The target is the archaeal dimethylamine corrinoid protein 3.

Target sequence: MSVNKEVILKKLAEAVINFDEAAAMAAVSEAISAQIDPVEAITRGLTAGIKEVGDKFGRGEIPLPFLMLAAQVMEKATNELLKYVPEDKRPEPLGVMVLGTVEGDIHNLGTNIVTAVFTAAGFKVYNIGVDQPVENFIKKAEEVNADIIGASALMSNTLQQQKFLGEALKKRGIRDKYIYMVGGGAFPGEEWCRECGADDYATDVMIALEKAKNLLAERKGRKTKTAKRK

Starting nanobody, numbered sequentially along the chain: QVQLVESGGGLVQAGGSLRLSCAASGFTVIILLRWWYRQAPGKEREWVAAIDVDDNDTWYADSVKGRFTISRDNAKNTVYLQMNSLKPEDTAVYYCNVIYWDPLGRAGRYWGQGTQVTVSA

Predicted starting complex, target first:
């Protein structure tokens, strides 16, 4: 029997809407057993769910923790489905981001919030964790061919690591390969952003998302103009 | 270790009311939210109501807004679901659960065993 595909896609979306990891993983198994295209399960199933939650969050109808729960469910279900998708057939994310909290700083709430919001918006986010030396940001960015490096500092005495990261990117001759964004609760503002050699800063996750999208669009516009001249 | 026990389910006529209780014990983690979920026969499990453990903020699914009220008694470590104007569509097993944050900032859950609510036409 041709599978009731729409029922399974609805189960995937509902599991995200209901923040139900167990239901999501069960629906993934159903989709695989029914030979539903895993890319379609992601794009028409899970993505529909996270969009509904994100829209409610944007309207102020639900709090940020609800969006974070939904993003966690979607991430786990998506990773399972991707095991059945060849690398070259996987859906393109809006952008690829490496994100972490700088060395000497152990605060992870802000980067977990950024991870949830950017994931819901269509980014692939590699959150490398807390207390991360400059080298680890760069290594991961090269490994995953990142578009954006984001560095968070939440203490006055760790802000300097954001400047060191910008300097390391310049010293290695790779600063122009990445959008570099800085932030965190202790972030002093525009002048420090410039001293870090960063493209922009944010202290609010929704502002961060808006700025990241704008910087990514500008970067793509430059690549289009370059390709056109060739 | 964490135990959640629901009670107060039963059979009720359409238009009637029930009050569910969820007593909790054994918490060794930071609890973020207390929830009610339900699962009707042949349907997926869905959230119904949530309450913040610190400041009494509450949230409701659209299907129950205005009819259901979640509340808590911190001294008894118990949350309640007051269900008014019940409809046959509210027939389900009702579960309480808690969400906590682990040290890595990931959400985890503990579930109760559930209590049956049946609303007859």
């Amino acid at each position: 029997m041709s599978v009731n595909k729409e029922v399974i896609l609805k189960k995937l979306a509902e599991a995200v809407i209901n923040f139900d990891e167990a239901a999501a993983m069960a629906a993934v198994s159903e989709a695989i057993s029914a030979q539903i295209d895993p890319v379609e399960a992601i794009t028409r199933g899970l993505t529909a769910g996270i969009k509904e939650v994100g829209d409610k969050f944007g309207r102020g109808e639900i709090p940020l923790p609800f969006l974070m729960l939904a993003a966690q469910v979607m991430e786990k279900a998506t990773n399972e489905l991707l095991k059945y998708v060849p690398e070259d057939k996987r859906p393109e994310p809006l952008g690829v981001m490496v994100l972490g909290t700088v060395e000497g700083d152990i605060h992870n709430l802000g980067t977990n919030i950024v991870t949830a919001v950017f994931t819901a918006a269509g980014f692939k986010v590699y959150n490398i964790g807390v207390d991360q030396p400059v080298e680890n940001f760069i290594k991961k960015a090269e490994e995953v061919n990142a578009d954006i490096i984001g560095a968070s500092a939440l203490m006055s005495n760790t802000l300097q690591q954001q400047k060191f990261l910008g300097e390391a990117l310049k010293k290695r001759g790779i600063r122009d390969k990445y959008i570099y964004m800085v932030g965190g609760g202790a972030f002093p503002g525009e002048e420090w952003c410039r001293e870090c050699g960063a493209d922009d800063y944010a202290t609010d996750v929704m502002i961060a998302l808006e700025k990241a999208k704008n910087l990514l669009a500008e970067r793509k516009g430059r690549k289009t103009k370059t390709a056109k001249r060739k | 270790q964490v135990q959640l026990v629901e009670s107060g389910g039963g059979l009720v006529q359409a238009g009637g009311s029930l009050r569910l209780s969820c007593a909790a014990s054994g918490f060794t983690v930071i609890i973020l939210l207390r929830w009610w979920y339900r699962q009707a026969p042949g349907k997926e499990r869905e959230w119904v109501a949530a309450i913040d453990v610190d400041d009494n903020d509450t949230w409701y699914a659209d299907s129950v807004k205005g009819r259901f009220t979640i509340s808590r008694d911190n001294a008894k470590n118990t949350v309640y679901l007051q269900m008014n104007s019940l409809k046959p569509e509210d027939t389900a097993v009702y579960y309480c659960n808690v969400i906590y944050w682990d040290p890595l900032g990931r959400a985890g859950r503990y579930w109760g065993q559930g209590t049956q609510v049946t609303v007859s036409a």

All structures and effects on binding described here are computed, not measured.

## Variant 1

The binder receives Leu33→Arg/Ala107→Leu. Leu33, in CDR1, grazes target Phe66, while Ala107, in CDR3, makes a backbone hydrogen bond to target Gln72. The variant ranks far worse than the starting design, which remains the parent sequence, the best so far and the base for further edits. No reliable binding pose emerges. A charge beside the nonpolar Phe66 may be costly, but the two edits cannot be separated.

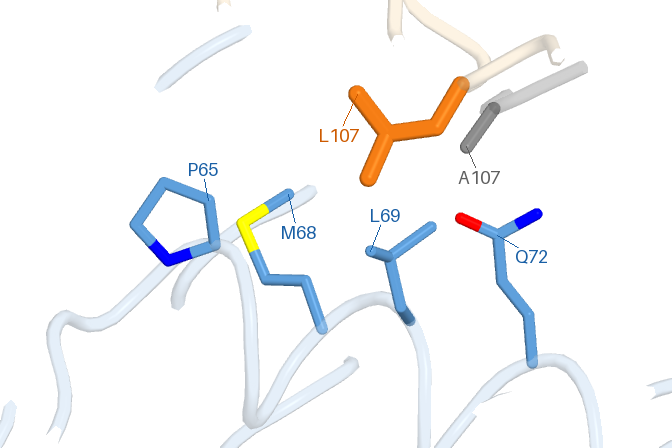
Ala107→Leu, with the old side chain gray, the new one orange, and target Pro65, Met68, Leu69 and Gln72 blue. Only one of the repeated predictions is pictured each time, with dashes for its possible hydrogen bonds; some don't hold up in repeat predictions, and the text doesn't count them.

## Variant 2

Pro103→Val/Gly105→Phe changes two CDR3 residues that lightly touch target Asn108, with Gly105 also brushing Asn112. The result ranks about level with the parent sequence and is not adopted. Binder Phe105 packs against target Asn108 and Leu109 and forms a backbone hydrogen bond to Gln72, and binder Trp101 reaches target Leu69. Added contacts evidently need not improve a design.

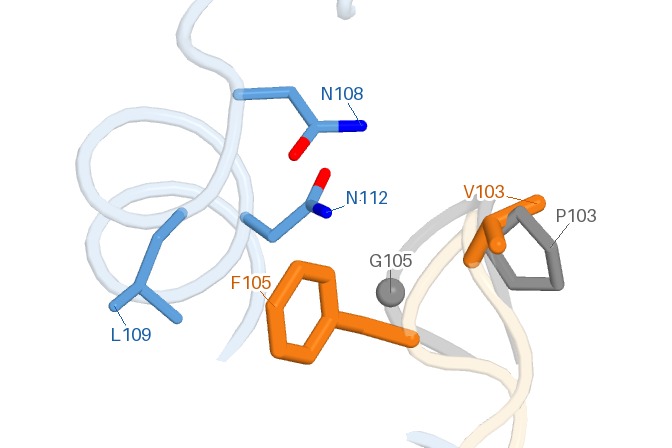
Gly105→Phe and Pro103→Val beside target Asn108, Leu109 and Asn112.

## Variant 3

In Leu33→Phe/Arg106→Thr/Arg109→Gln, the first two replaced residues skim target Phe66 and Gln72 respectively, and Arg109 hydrogen-bonds to the backbone of target Phe19. This combination scores below the parent sequence and cannot be placed confidently on the target. Losing the arginine's hydrogen bond or enlarging residue 33 could contribute.

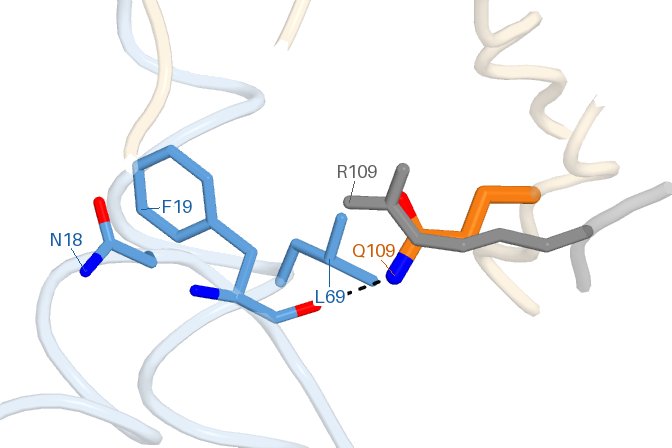
Arg109→Gln with target Asn18, Phe19 and Leu69.

## Variant 4

Ala50→Asp/Gly105→Arg alters two marginal contacts: binder Ala50, in CDR2, with target Phe66, and binder Gly105 with target Asn108 and Asn112. The pair is computed to be strongly unfavorable, with no dependable pose. One plausible cost is stripping water from an aspartate next to a hydrophobic ring.

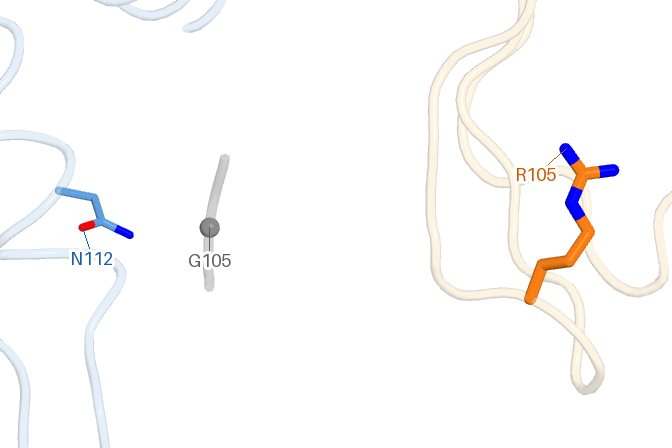
Gly105→Arg near target Asn112, overlaid on the parent's pose.

## Variant 5

Next comes Leu32→Pro/Arg106→Lys/Ala107→Tyr. Leu32, in CDR1, has no stable partner, Arg106 grazes target Gln72, and Ala107 has its backbone hydrogen bond to that glutamine. The variant ranks much lower, and its placement is uncertain. Proline might distort CDR1, or tyrosine might be too large for position 107.

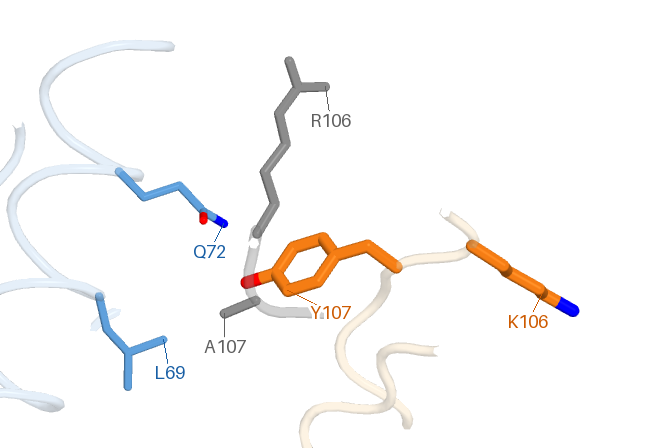
Ala107→Tyr and Arg106→Lys, laid onto the parent's pose, with target Leu69 and Gln72.

## Variant 6

Ala50→Trp/Ile99→Tyr puts aromatic rings in place of the alanine bordering target Phe66 and a CDR3 isoleucine resting on target Leu69. These edits are predicted to weaken binding greatly. With no trustworthy pose to inspect, crowding at either site is only a reasonable guess.

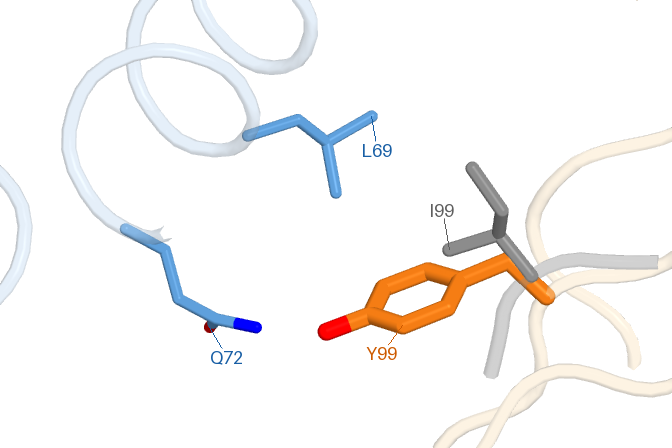
Ile99→Tyr by target Leu69 and Gln72, superimposed on the parent's pose.

## Variant 7

Asn56→Gly/Leu104→Ser replaces a CDR2 asparagine that has no lasting target contact and a CDR3 leucine that brushes target Asn108 and Asn112. The variant ranks higher and becomes the parent sequence. Binder Gly56 still has no steady partner, and Ser104 only skims target Asn108, so the contacts do not explain the gain.

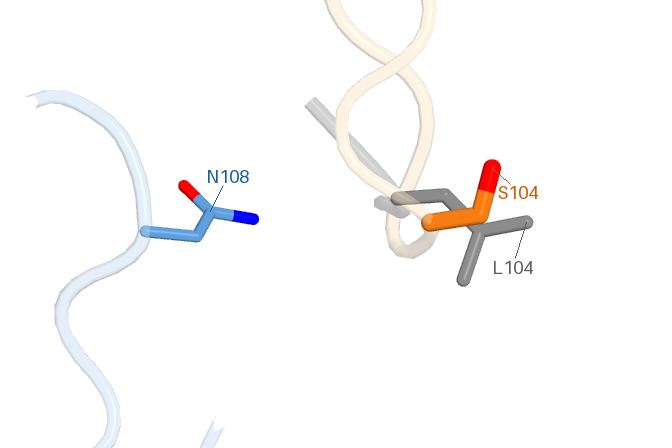
Leu104→Ser next to target Asn108.

## Variant 8

The edits are Ala50→Thr/Trp59→Arg/Arg109→Tyr. Ala50 borders target Phe66, Trp59 in CDR2 lies against target Pro63 and Phe66, and Arg109 bonds to the backbone of target Phe19. The design scores far below the parent sequence, without a credible pose. Trading a broad nonpolar surface for a charge at position 59 is one possible cause among the three edits.

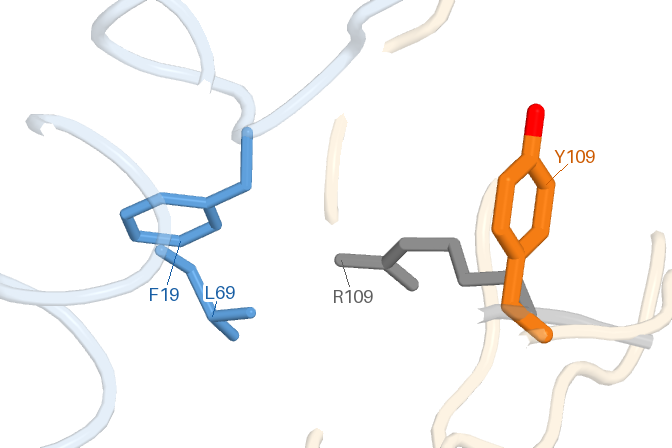
Arg109→Tyr with target Phe19 and Leu69, placed on the parent's pose.

## Variant 9

Val53→Pro/Ala107→Val/Arg109→Ile changes a CDR2 valine with no regular contact, along with the CDR3 residues hydrogen-bonded to target Gln72 and Phe19. The set is predicted to strengthen binding, and all three edits are carried forward.

Binder Val107 keeps the backbone bond to target Gln72 and adds packing against Met68 and Leu69, and binder Ile109 also meets target Leu69. The pose shifts: binder Leu32 settles on target Pro65, and binder Leu33 on target Pro63 and Pro65. Meanwhile, binder Trp35, Tyr37 and Glu44 lose contacts with target Phe19, Asn18 and Lys11 respectively. Better coverage of the target's hydrophobic helix probably outweighs these losses, though no single edit can be credited.

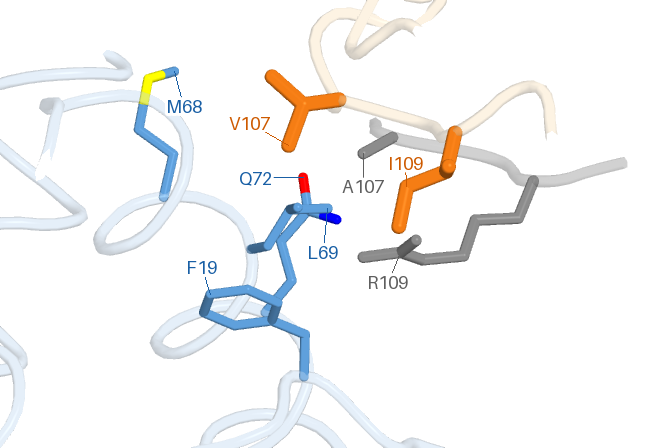
Ala107→Val and Arg109→Ile with target Phe19, Met68, Leu69 and Gln72.

## Variant 10

Leu33→Tyr/Trp59→Met/Val107→Trp involves three packing residues. Leu33 now covers target Pro63, Pro65 and Phe66, Trp59 lies on target Ile62 and Pro63, and Val107 contacts target Met68, Leu69 and Gln72. The variant ranks far worse and yields no reliable pose. Large rings at 33 and 107 may overfill spaces that suit aliphatic side chains.

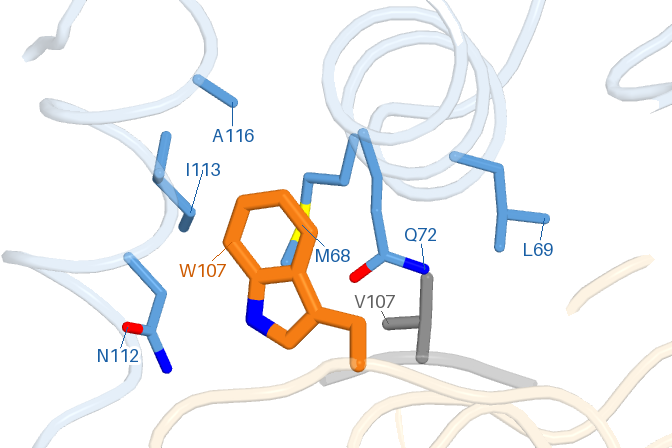
Val107→Trp among target Met68, Leu69, Gln72, Asn112, Ile113 and Ala116.

## Variant 11

Ile99→Val/Trp101→Leu/Arg106→Phe lies wholly in CDR3. Ile99 contacts target Pro65, Phe66 and Leu69, and Trp101 spans target Met68, Asn108, Leu109 and Asn112. Arg106 leans on target Gln72 and forms a salt bridge with Glu75. The variant scores above the parent sequence and replaces it.

Binder Val99 retains target Pro65 and Leu69, Leu101 retains all the tryptophan's partners except Met68, and Phe106 rests on target Gln72 without the salt bridge. Binder Asp102 gains a backbone hydrogen bond to target Asn108. Smaller side chains at 99 and 101 may let the loop seat better, although their effects are not isolated.

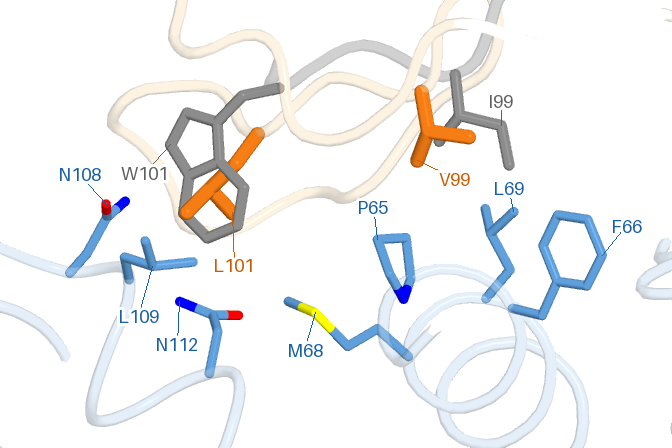
Trp101→Leu and Ile99→Val with target Pro65, Phe66, Met68, Leu69, Asn108, Leu109 and Asn112.

## Variant 12

Leu32→Met/Leu33→His swaps both CDR1 leucines, the first sitting on target Pro65 and Met68, the second on target Pro63, Pro65 and Phe66. The change is computed to be highly unfavorable. Binder Met32 loses target Pro65, and His33 loses target Phe66. Binder Trp35 and Trp47 gain contacts, but CDR3 gives up packing at Val99 and Leu101 as well as the Asp102 bond. The leucines may therefore help position the neighboring loop.

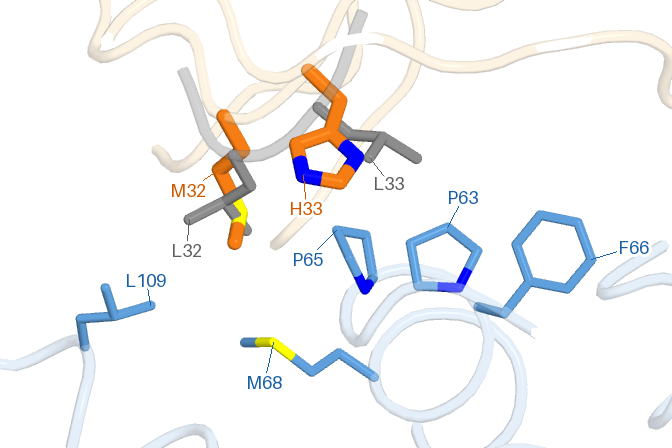
Leu33→His and Leu32→Met beside target Pro63, Pro65, Phe66, Met68 and Leu109.

## Variant 13

In Leu101→Pro/Gly108→Asn, the binder's outgoing leucine packs against target Asn108, Leu109 and Asn112, and its glycine just reaches target Leu69. The variant ranks lower. Neither new residue holds a steady contact. Binder Tyr37 regains its bond to target Asn18, but binder Leu32 leaves target Pro65 and Met68, and the Asp102 bond disappears. Lost packing and a more restricted backbone could both unsettle CDR3.

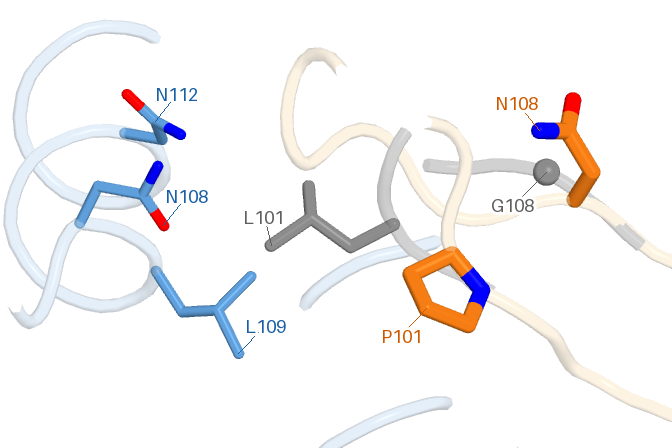
Leu101→Pro and Gly108→Asn with target Asn108, Leu109 and Asn112.

## Variant 14

Val107→Ile/Ile109→Phe enlarges two residues that share target Leu69, with Val107 also contacting target Met68 and Gln72. This pair scores below the parent sequence. Both positions keep their partners, and binder Trp47 adds target Ile62, so the contacts offer no clear explanation. The extra volume may simply fit less comfortably.

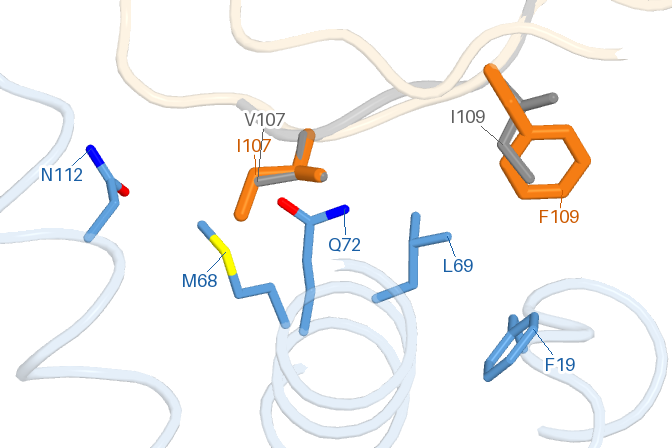
Val107→Ile and Ile109→Phe near target Phe19, Met68, Leu69, Gln72 and Asn112.

## Variant 15

Val99→Ile/Leu101→Glu changes the valine on target Pro65 and Leu69 and the leucine on target Asn108, Leu109 and Asn112. Binding is predicted to weaken. Binder Ile99 recovers target Phe66, while Glu101 exchanges the leucine's packing for a hydrogen bond to target Asn112, and the Asp102 bond is lost. The new polar contact probably does not repay those losses and the cost of partly burying a charge.

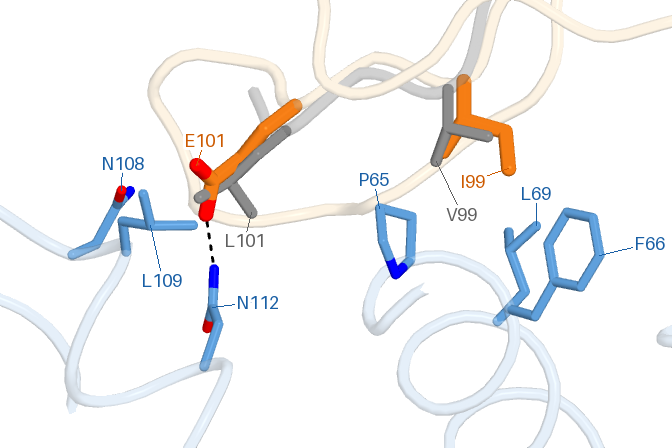
Val99→Ile and Leu101→Glu with target Pro65, Phe66, Leu69, Asn108, Leu109 and Asn112.

## Variant 16

Trp59→Met/Gly105→Gln/Ile109→Trp replaces the tryptophan on target Ile62 and Pro63, the glycine skimming target Gln72, Asn108 and Asn112, and the isoleucine on target Leu69. The variant ranks far lower. Binder Met59 keeps the old partners and adds target Glu61, Gln105 reaches target Gly129, and Trp109 stays on target Leu69. However, binder Leu32 loses target Pro65 and the Asp102 bond breaks, suggesting that the new side chains fit at the expense of contacts elsewhere.

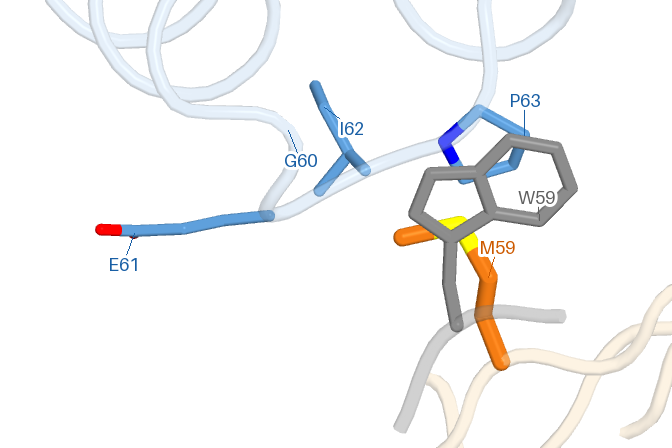
Trp59→Met beside target Gly60, Glu61, Ile62 and Pro63.

## What the predictions favor

The best design is variant 11, which ranks far better than the start and has a confidently predicted interface. It carries Val53→Pro/Asn56→Gly/Ile99→Val/Trp101→Leu/Leu104→Ser/Arg106→Phe/Ala107→Val/Arg109→Ile.

Final sequence: QVQLVESGGGLVQAGGSLRLSCAASGFTVIILLRWWYRQAPGKEREWVAAIDPDDGDTWYADSVKGRFTISRDNAKNTVYLQMNSLKPEDTAVYYCNVVYLDPSGFVGIYWGQGTQVTVSA

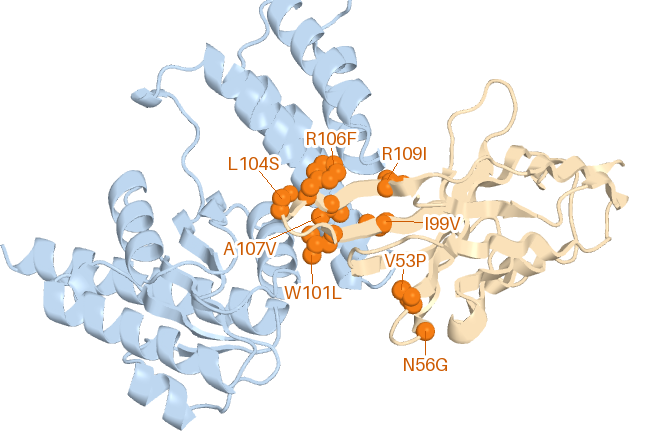
The final complex, with the target pale blue, the binder pale orange, and side chains that differ from the start as orange spheres.

The predictions favor modest aliphatic side chains over the target's helical patch of Pro65, Phe66, Met68 and Leu69: leucine at binder positions 32 and 33, valine at 99 and 107, and isoleucine at 109. Tryptophans complete the cover, with binder Trp35 on target Phe19 and Phe66, Trp47 on target Phe66, and Trp59 on target Ile62 and Pro63.

Alongside, they favor binder Leu101 against target Asn108, Leu109 and Asn112, with binder Phe106 on target Gln72. Backbone hydrogen bonds supply the polar links, from binder Asp102 to target Asn108 and from binder Val107 to target Gln72.

They disfavor designs with rings or charge at binder position 33, anything larger than valine at 107, aromatics at 99 or 109, proline or glutamate at 101, or the tested replacements for Ala50 and Trp59. Because every variant combines edits, these preferences are inferred from patterns. Together they point to a close hydrophobic fit rather than added bulk.